User: Arginines, aromatic rings and patches of glycine and alanine share this site on a bacterial methylated-DNA--protein-cysteine methyltransferase. A binder must cover that uneven surface while compensating the polar groups it strips of water. How does this 63-residue minibinder respond to substitutions?

Target: MKRAIRYESRLGPMLLTAEGDVLTGVWFLGQKHFPAAPPPCGQACPGDVLDRAARQLGEYLAGRRRVFDIRLAPAGTAFQQAVWEALLAIGHGETATYGELARRIGRPRSVRAVGAAVGKNPISILIPCHRVVGADGRLTGYAGGLDKKEALLALENPPTS

Starting binder: QPYSYREMIRLIDENGLLYDYVSRFGDDADDADADADADNPEDYRNARRFFERHVLPRLRRRR

Computed backbone of the complex, before any changes:
Amino acid sequence: MKRAIRYESRLGPMLLTAEGDVLTGVWFLGQKHFPAAPPPCGQACPGDVLDRAARQLGEYLAGRRRVFDIRLAPAGTAFQQAVWEALLAIGHGETATYGELARRIGRPRSVRAVGAAVGKNPISILIPCHRVVGADGRLTGYAGGLDKKEALLALENPPTS
Amino acid sequence: QPYSYREMIRLIDENGLLYDYVSRFGDDADDADADADADNPEDYRNARRFFERHVLPRLRRRR
Repeated sequence: MKRAIRYESRLGPMLLTAEGDVLTGVWFLGQKHFPAAPPPCGQACPGDVLDRAARQLGEYLAGRRRVFDIRLAPAGTAFQQAVWEALLAIGHGETATYGELARRIGRPRSVRAVGAAVGKNPISILIPCHRVVGADGRLTGYAGGLDKKEALLALENPPTS
Repeated sequence: QPYSYREMIRLIDENGLLYDYVSRFGDDADDADADADADNPEDYRNARRFFERHVLPRLRRRR
């Protein structure tokens, strides 16, 4: 059974979806590629994957968490899933270009297709598409908007001051 | 001499514009694009127009 909750984050409202004990979606409300027919929102029981994902998102946004401990099951083609797996390898505070991602999955000539797959990431933040930037740190677009991308990157780039 | 498709895509990406480019011209790209080298003339023309409008002026200013 697909389940959903609305999560009120400090960056704005979000939709989280799950099936069984795996997270299948995380979107900012109003973002590009927001699902056309989302499941009705309910309440998560304590300990459910949706409850755990909301808590871990809260911890991450507060700067207290760098790594998520949630099983993910994003729906997509084999190519999309390869791209999303490569995104997961970009660590907290690290960045990559689309070309680097394409090379990592063995598709150095498919940068446009990699870009499309990154933009269609169904699990924002936990699959870290916000970590894809230009070569000198220039921001590129983000399905959730550049303001959210800036906030996420600033959170992950911790000056000691 | 004109830039190749791969050079234009690389420079679009490096200048932080690839998401904007893909949003215009390649939102539905999939596994079939895995080895694309712009043998499709439409892909080359789209990349060239975007590159000339949004990237090339930045390169000329950095002399």

Advisor: All structures and affinity changes here are computed predictions, unconfirmed by measurement. Each mutant is compared with the parent, the best design up to that point, and every substitution is in the binder.

User: What happens with Y to K at position 19 and V to I at position 22?

Advisor: In helix 2, Y19 lies against target G141 and Y142, its backbone hydrogen-bonding to T140. V22 rests on target R112, G115 and A116. The pair is expected to reduce affinity sharply, and no reliable complex emerges. Losing the ring or crowding the valine's space could be responsible.

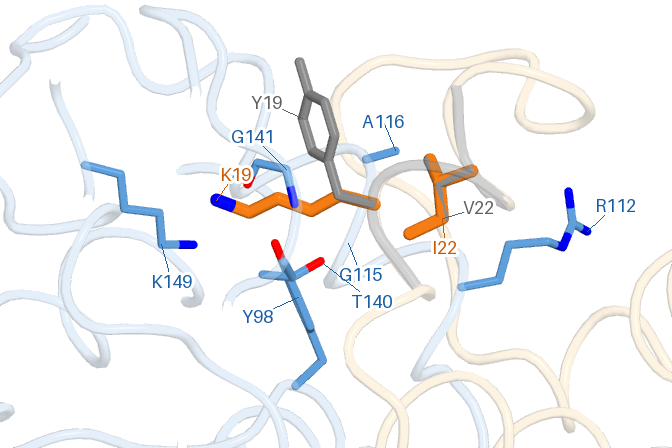
Y to K at position 19 and V to I at position 22 near target R112, G115 and G141, with old side chains gray, new ones orange and target residues blue. Throughout, dashed lines are the polar contacts of just the one model drawn; the text goes by what most predictions agree on, which may be fewer bonds.

User: And N to H at position 15 with A to D at position 34?

Advisor: N15, in helix 1, hydrogen-bonds to target R138. A34, in helix 3, touches target R107 and bonds through its backbone to S110. Affinity is expected to stay about level, so the parent remains. D34 hydrogen-bonds to the backbone of target R109, V111 and R112, but H15 only grazes R138, and binder D43 loses its salt bridge to R112. Gains and losses may cancel.

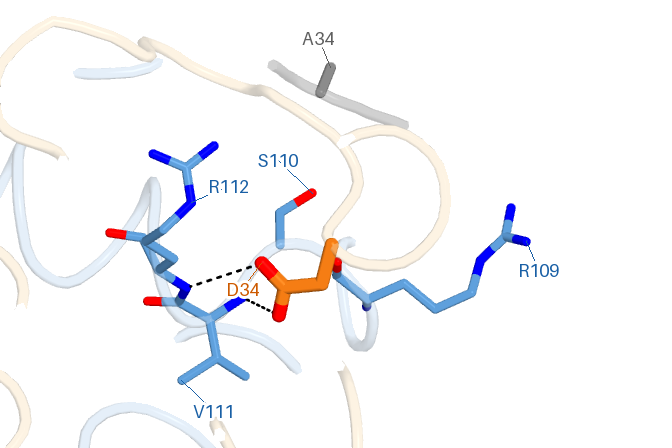
A to D at position 34, with target R109, S110, V111 and R112.

User: What about G to H at position 16?

Advisor: G16 links the first two helices, its backbone hydrogen-bonded to target T140. A large drop in affinity is expected, with no dependable pose. The turn probably needs glycine's small size or unusual backbone angles.

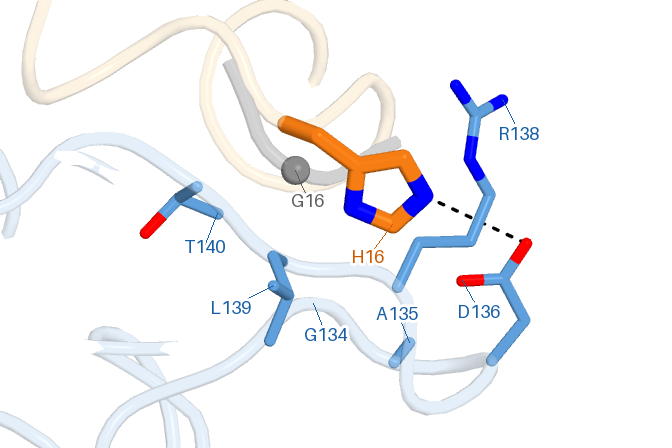
G to H at position 16, with target G134, R138 and T140.

User: How about V to E at position 22 and A to T at position 34?

Advisor: V22 sits on target R112, G115 and A116, while A34 meets R107 and S110. This mutant is expected to reduce affinity greatly and has no convincing pose. Burying a carboxylate against small nonpolar residues may be costly, although the threonine could contribute.

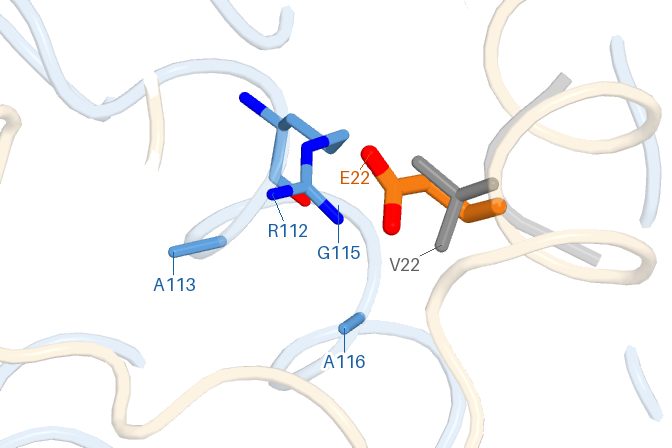
V to E at position 22, with target R112, G115 and A116.

User: What of E to F at position 14 with G to N at position 16?

Advisor: E14 touches target A135, with a hydrogen bond between their backbones, and G16 bonds to target T140. Far lower affinity is expected, and the placement is uncertain. Asparagine often stands in for glycine in turns, so room may be the issue, but the phenylalanine's effect cannot be separated.

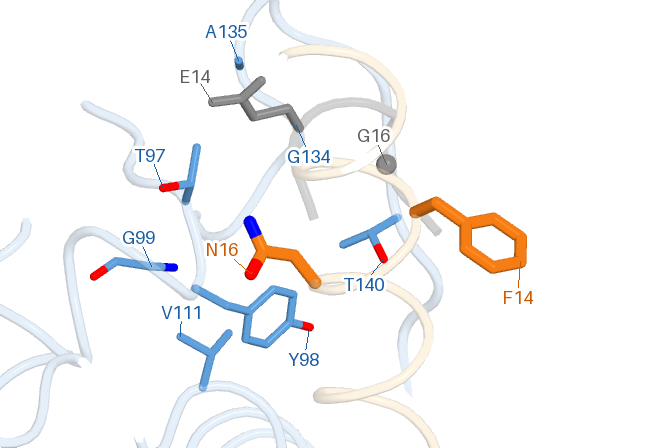
E to F at position 14 and G to N at position 16, with target G134, A135 and T140.

User: And L to W at position 18 with D to S at position 43?

Advisor: L18, in helix 2, nestles against target Y98 and V111. D43, in helix 4, pairs with target R112. Together the substitutions are expected to reduce affinity severely, leaving no trustworthy model. Tryptophan's bulk is the likelier cause, since an earlier mutant loses that salt bridge without a net penalty.

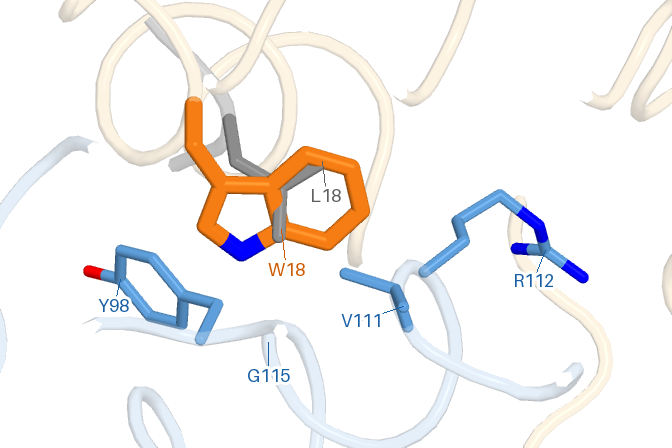
L to W at position 18, with target Y98, V111 and R112.

User: What about D to P at both position 13 and position 35?

Advisor: D13, in helix 1, touches target Y98 and hydrogen-bonds to the backbone of Y98 and G99. D35, in helix 3, bonds through its backbone to target S110. Affinity is expected to fall steeply, and no clear pose forms. Proline lacks both a carboxylate and a backbone NH, so either substitution could disrupt bonding or distort a helix.

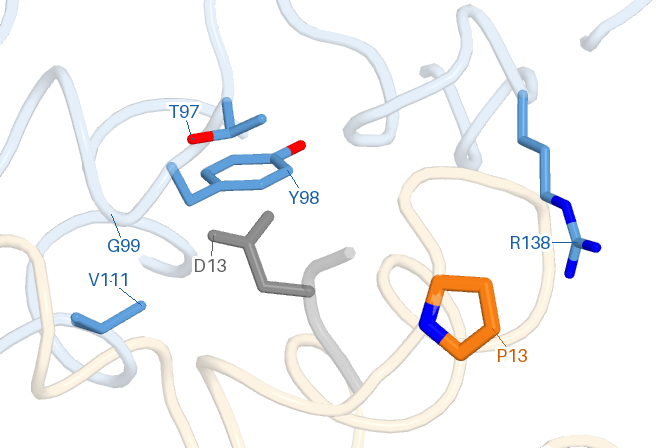
D to P at position 13, with target Y98 and G99.

User: And L to F at position 17?

Advisor: L17, in helix 2, only brushes target T140. The substitution is expected to enhance affinity, and this mutant becomes the parent. F17 is just as peripheral, and binder N15 loses its hydrogen bond to target R138, so the contacts do not explain the gain.

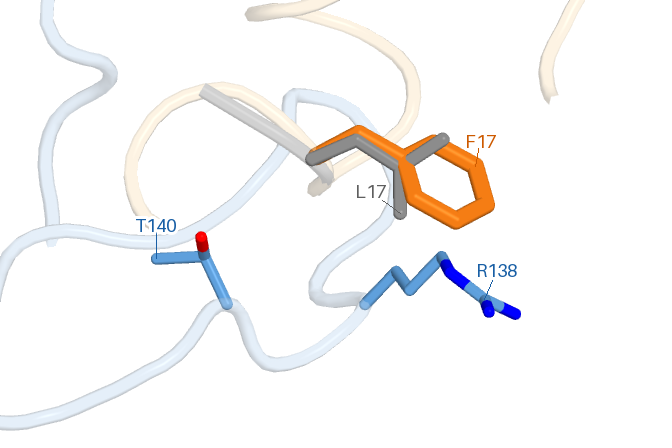
L to F at position 17, with target R138 and T140.

User: What does L to F at position 18 do?

Advisor: L18 still lies on target Y98 and V111. Here the ring is expected to reduce affinity. F18 keeps those contacts and also reaches target R112 and G115, which suggests that added contact comes at the cost of fit.

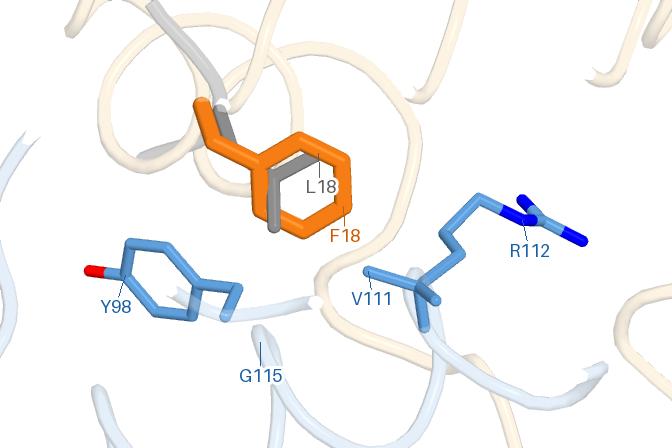
L to F at position 18, with target Y98, V111, R112 and G115.

User: What about N to H at position 15 and A to D at position 34 on the current parent?

Advisor: N15 now only skims target R138, while A34 touches target F79 and bonds through its backbone to S110. This time the pair is expected to enhance affinity, and both are carried forward. D34 settles against target R109 and S110, with a backbone hydrogen bond to R109, and binder D35 gains a salt bridge to R109. H15 remains marginal. Perhaps replacing N15 costs less now that its hydrogen bond is already gone.

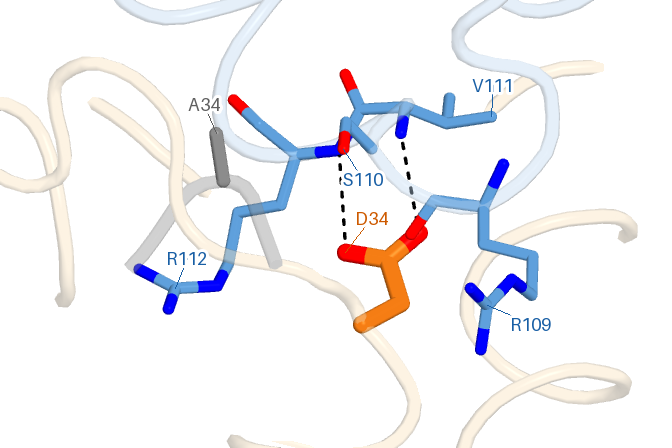
A to D at position 34, with target R109, S110, V111 and R112.

User: And D to P at position 27?

Advisor: D27, in the loop after helix 2, has a salt bridge to target K32 and a backbone hydrogen bond to target K120. Proline is expected to enhance affinity, giving a new parent. P27 leans on target R112, and binder D30 now hydrogen-bonds to target T77 and touches F79. A stiffer, repositioned loop may outweigh the lost bonds.

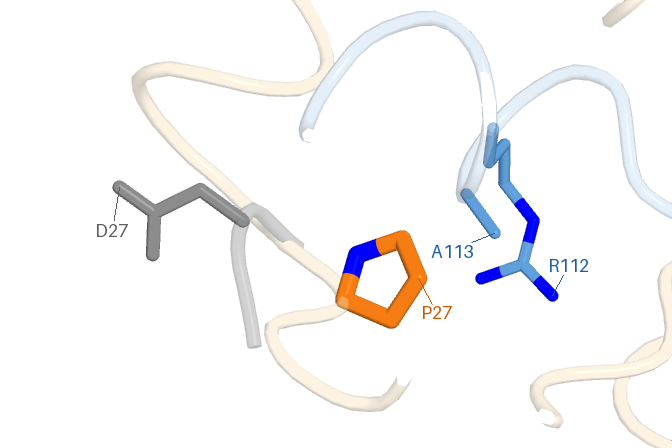
D to P at position 27, with target R112 and A113.

User: How about G to P at position 16 with L to M at position 18?

Advisor: In this parent G16 lies loosely by target G134 and R138, and L18 meets Y98 and V111. The mutant is expected to have much lower affinity, with no credible pose. That fits a need for glycine in the turn, though methionine may add to the loss.

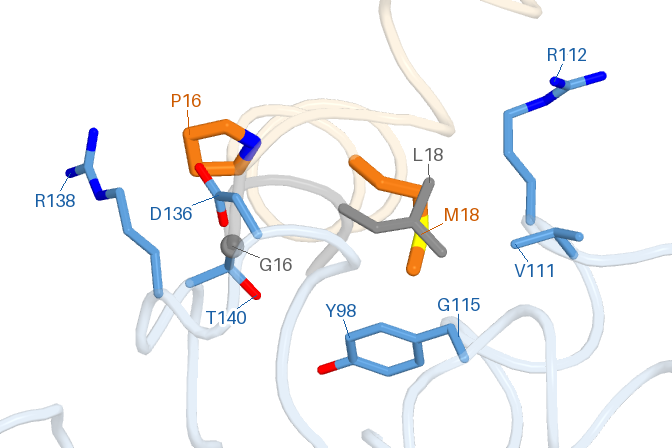
G to P at position 16 and L to M at position 18, with target Y98, V111, R138 and T140.

User: What about A to E at position 32?

Advisor: Binder A32, in the loop before helix 3, makes only glancing contact around target R107 to A113. Glutamate is expected to reduce affinity. It hydrogen-bonds to target T77 and touches F79, but binder D30 loses its bond to T77, and binder Y19 slips off target G119. The new side chain may simply displace a useful neighbor.

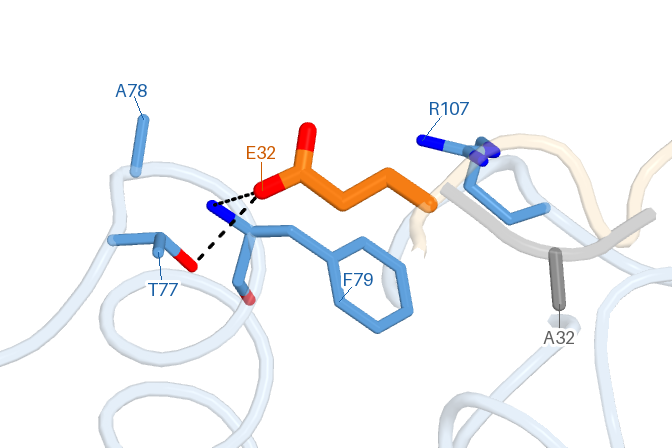
A to E at position 32, with target T77, F79 and R107.

User: And S to Q at position 23 with D to A at position 37?

Advisor: S23, in helix 2, hydrogen-bonds to target K32, and D37, in helix 3, forms a salt bridge with target R112. Enhanced affinity is expected, so the parent takes both. Neither new side chain makes much contact, and binder V22 shifts from target G115 to A116. Both new residues favor helices, which might help, but the contacts offer no clear explanation.

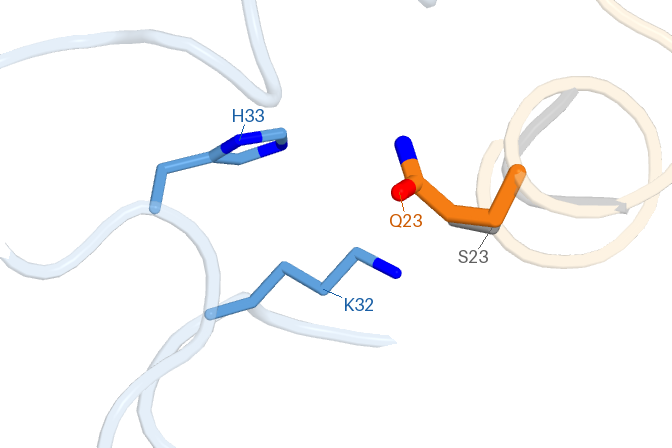
S to Q at position 23, with target K32 and H33.

User: What of F to Y at position 17 and Q to D at position 23?

Advisor: F17 hardly reaches target T140, and Q23 skirts target K32 and H33. Affinity is expected to be essentially unchanged, and the parent stays. Y17 remains peripheral, while D23 gains a salt bridge to target K32. Water may compete well for such a pairing.

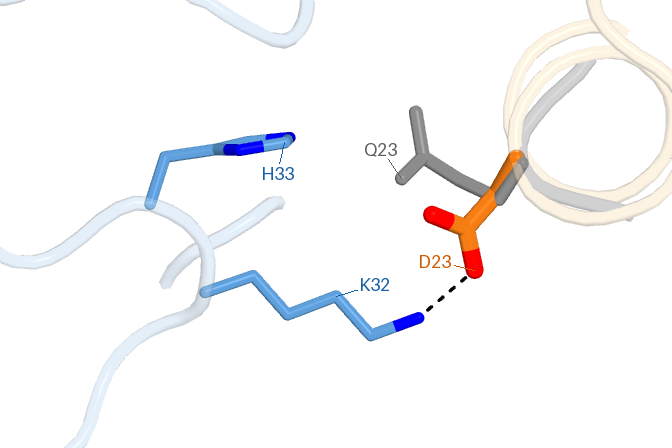
Q to D at position 23, with target K32 and H33.

User: And E to K at position 14 with D to S at position 34?

Advisor: E14 holds target A135 backbone to backbone. D34 now touches target R109 and S110, hydrogen-bonds to the backbone of R109 and V111, and pairs with R112. The combination is expected to reduce affinity drastically. K14 keeps the A135 contacts, whereas S34 retains only a faint touch on S110. Losing the aspartate's network probably matters, though added positive charge near an arginine-rich site could too.

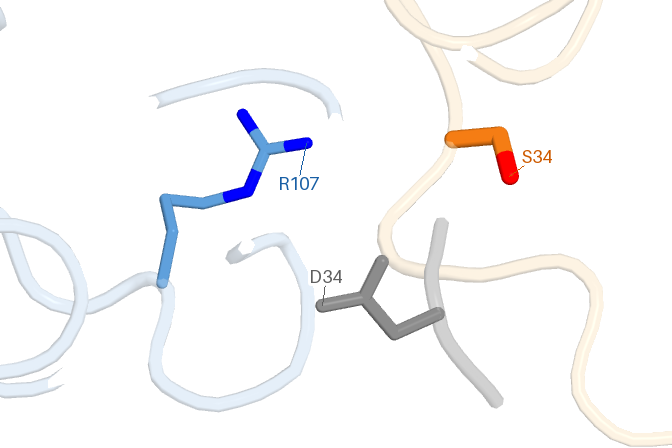
D to S at position 34, with target R107.

User: What about P to S at position 27 and D to T at position 35?

Advisor: P27 rests on target R112 and A113, and D35 again has a salt bridge to target R109. These substitutions are expected to reduce affinity. S27 and T35 largely let go of their arginines, and new backbone bonds from the intervening loop apparently fail to compensate. Either substitution could account for it.

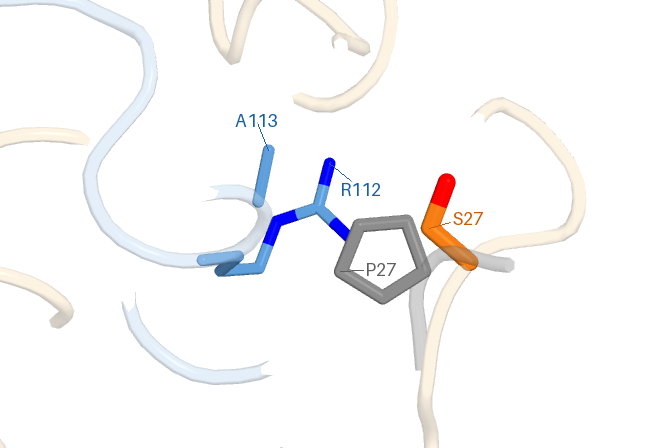
P to S at position 27, with target R112 and A113.

User: Which design comes out best, and what does this target want?

Advisor: The best carries N to H at position 15, L to F at position 17, S to Q at position 23, D to P at position 27, A to D at position 34 and D to A at position 37. It is expected to enhance affinity greatly over the start, and its modelled interface is confident.

Best design: QPYSYREMIRLIDEHGFLYDYVQRFGPDADDADDDAAADNPEDYRNARRFFERHVLPRLRRRR

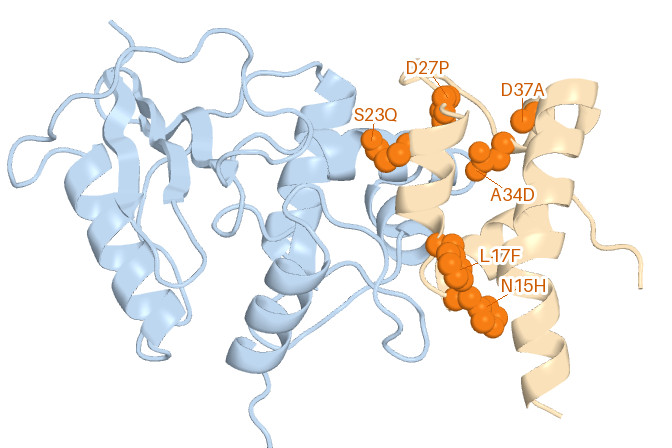
The whole final complex, with the target pale blue, the binder pale orange and side chains that differ from the start as orange spheres.

The predictions favor a closely fitted nonpolar center: binder I9 and L18 on target V111, L18 on Y98, V22 on R112 and A116, and Y19 on G141 and Y142. Beside it, binder D13, E14 and G16 hydrogen-bond to the target's Y98 and G99, A135, and T140, respectively. They also favor an aromatic ring at position 17, proline at position 27 against target R112, and acidic residues at positions 33 to 35 facing target R109 and R112.

They argue against replacing G16, enlarging L18 or putting glutamate at position 32. More tentatively, because these come from paired substitutions, they disfavor changing Y19, V22 or D34, or placing proline at positions 13 and 35. An extra contact or salt bridge does not in itself raise predicted affinity, and seems most useful when the surrounding fit survives.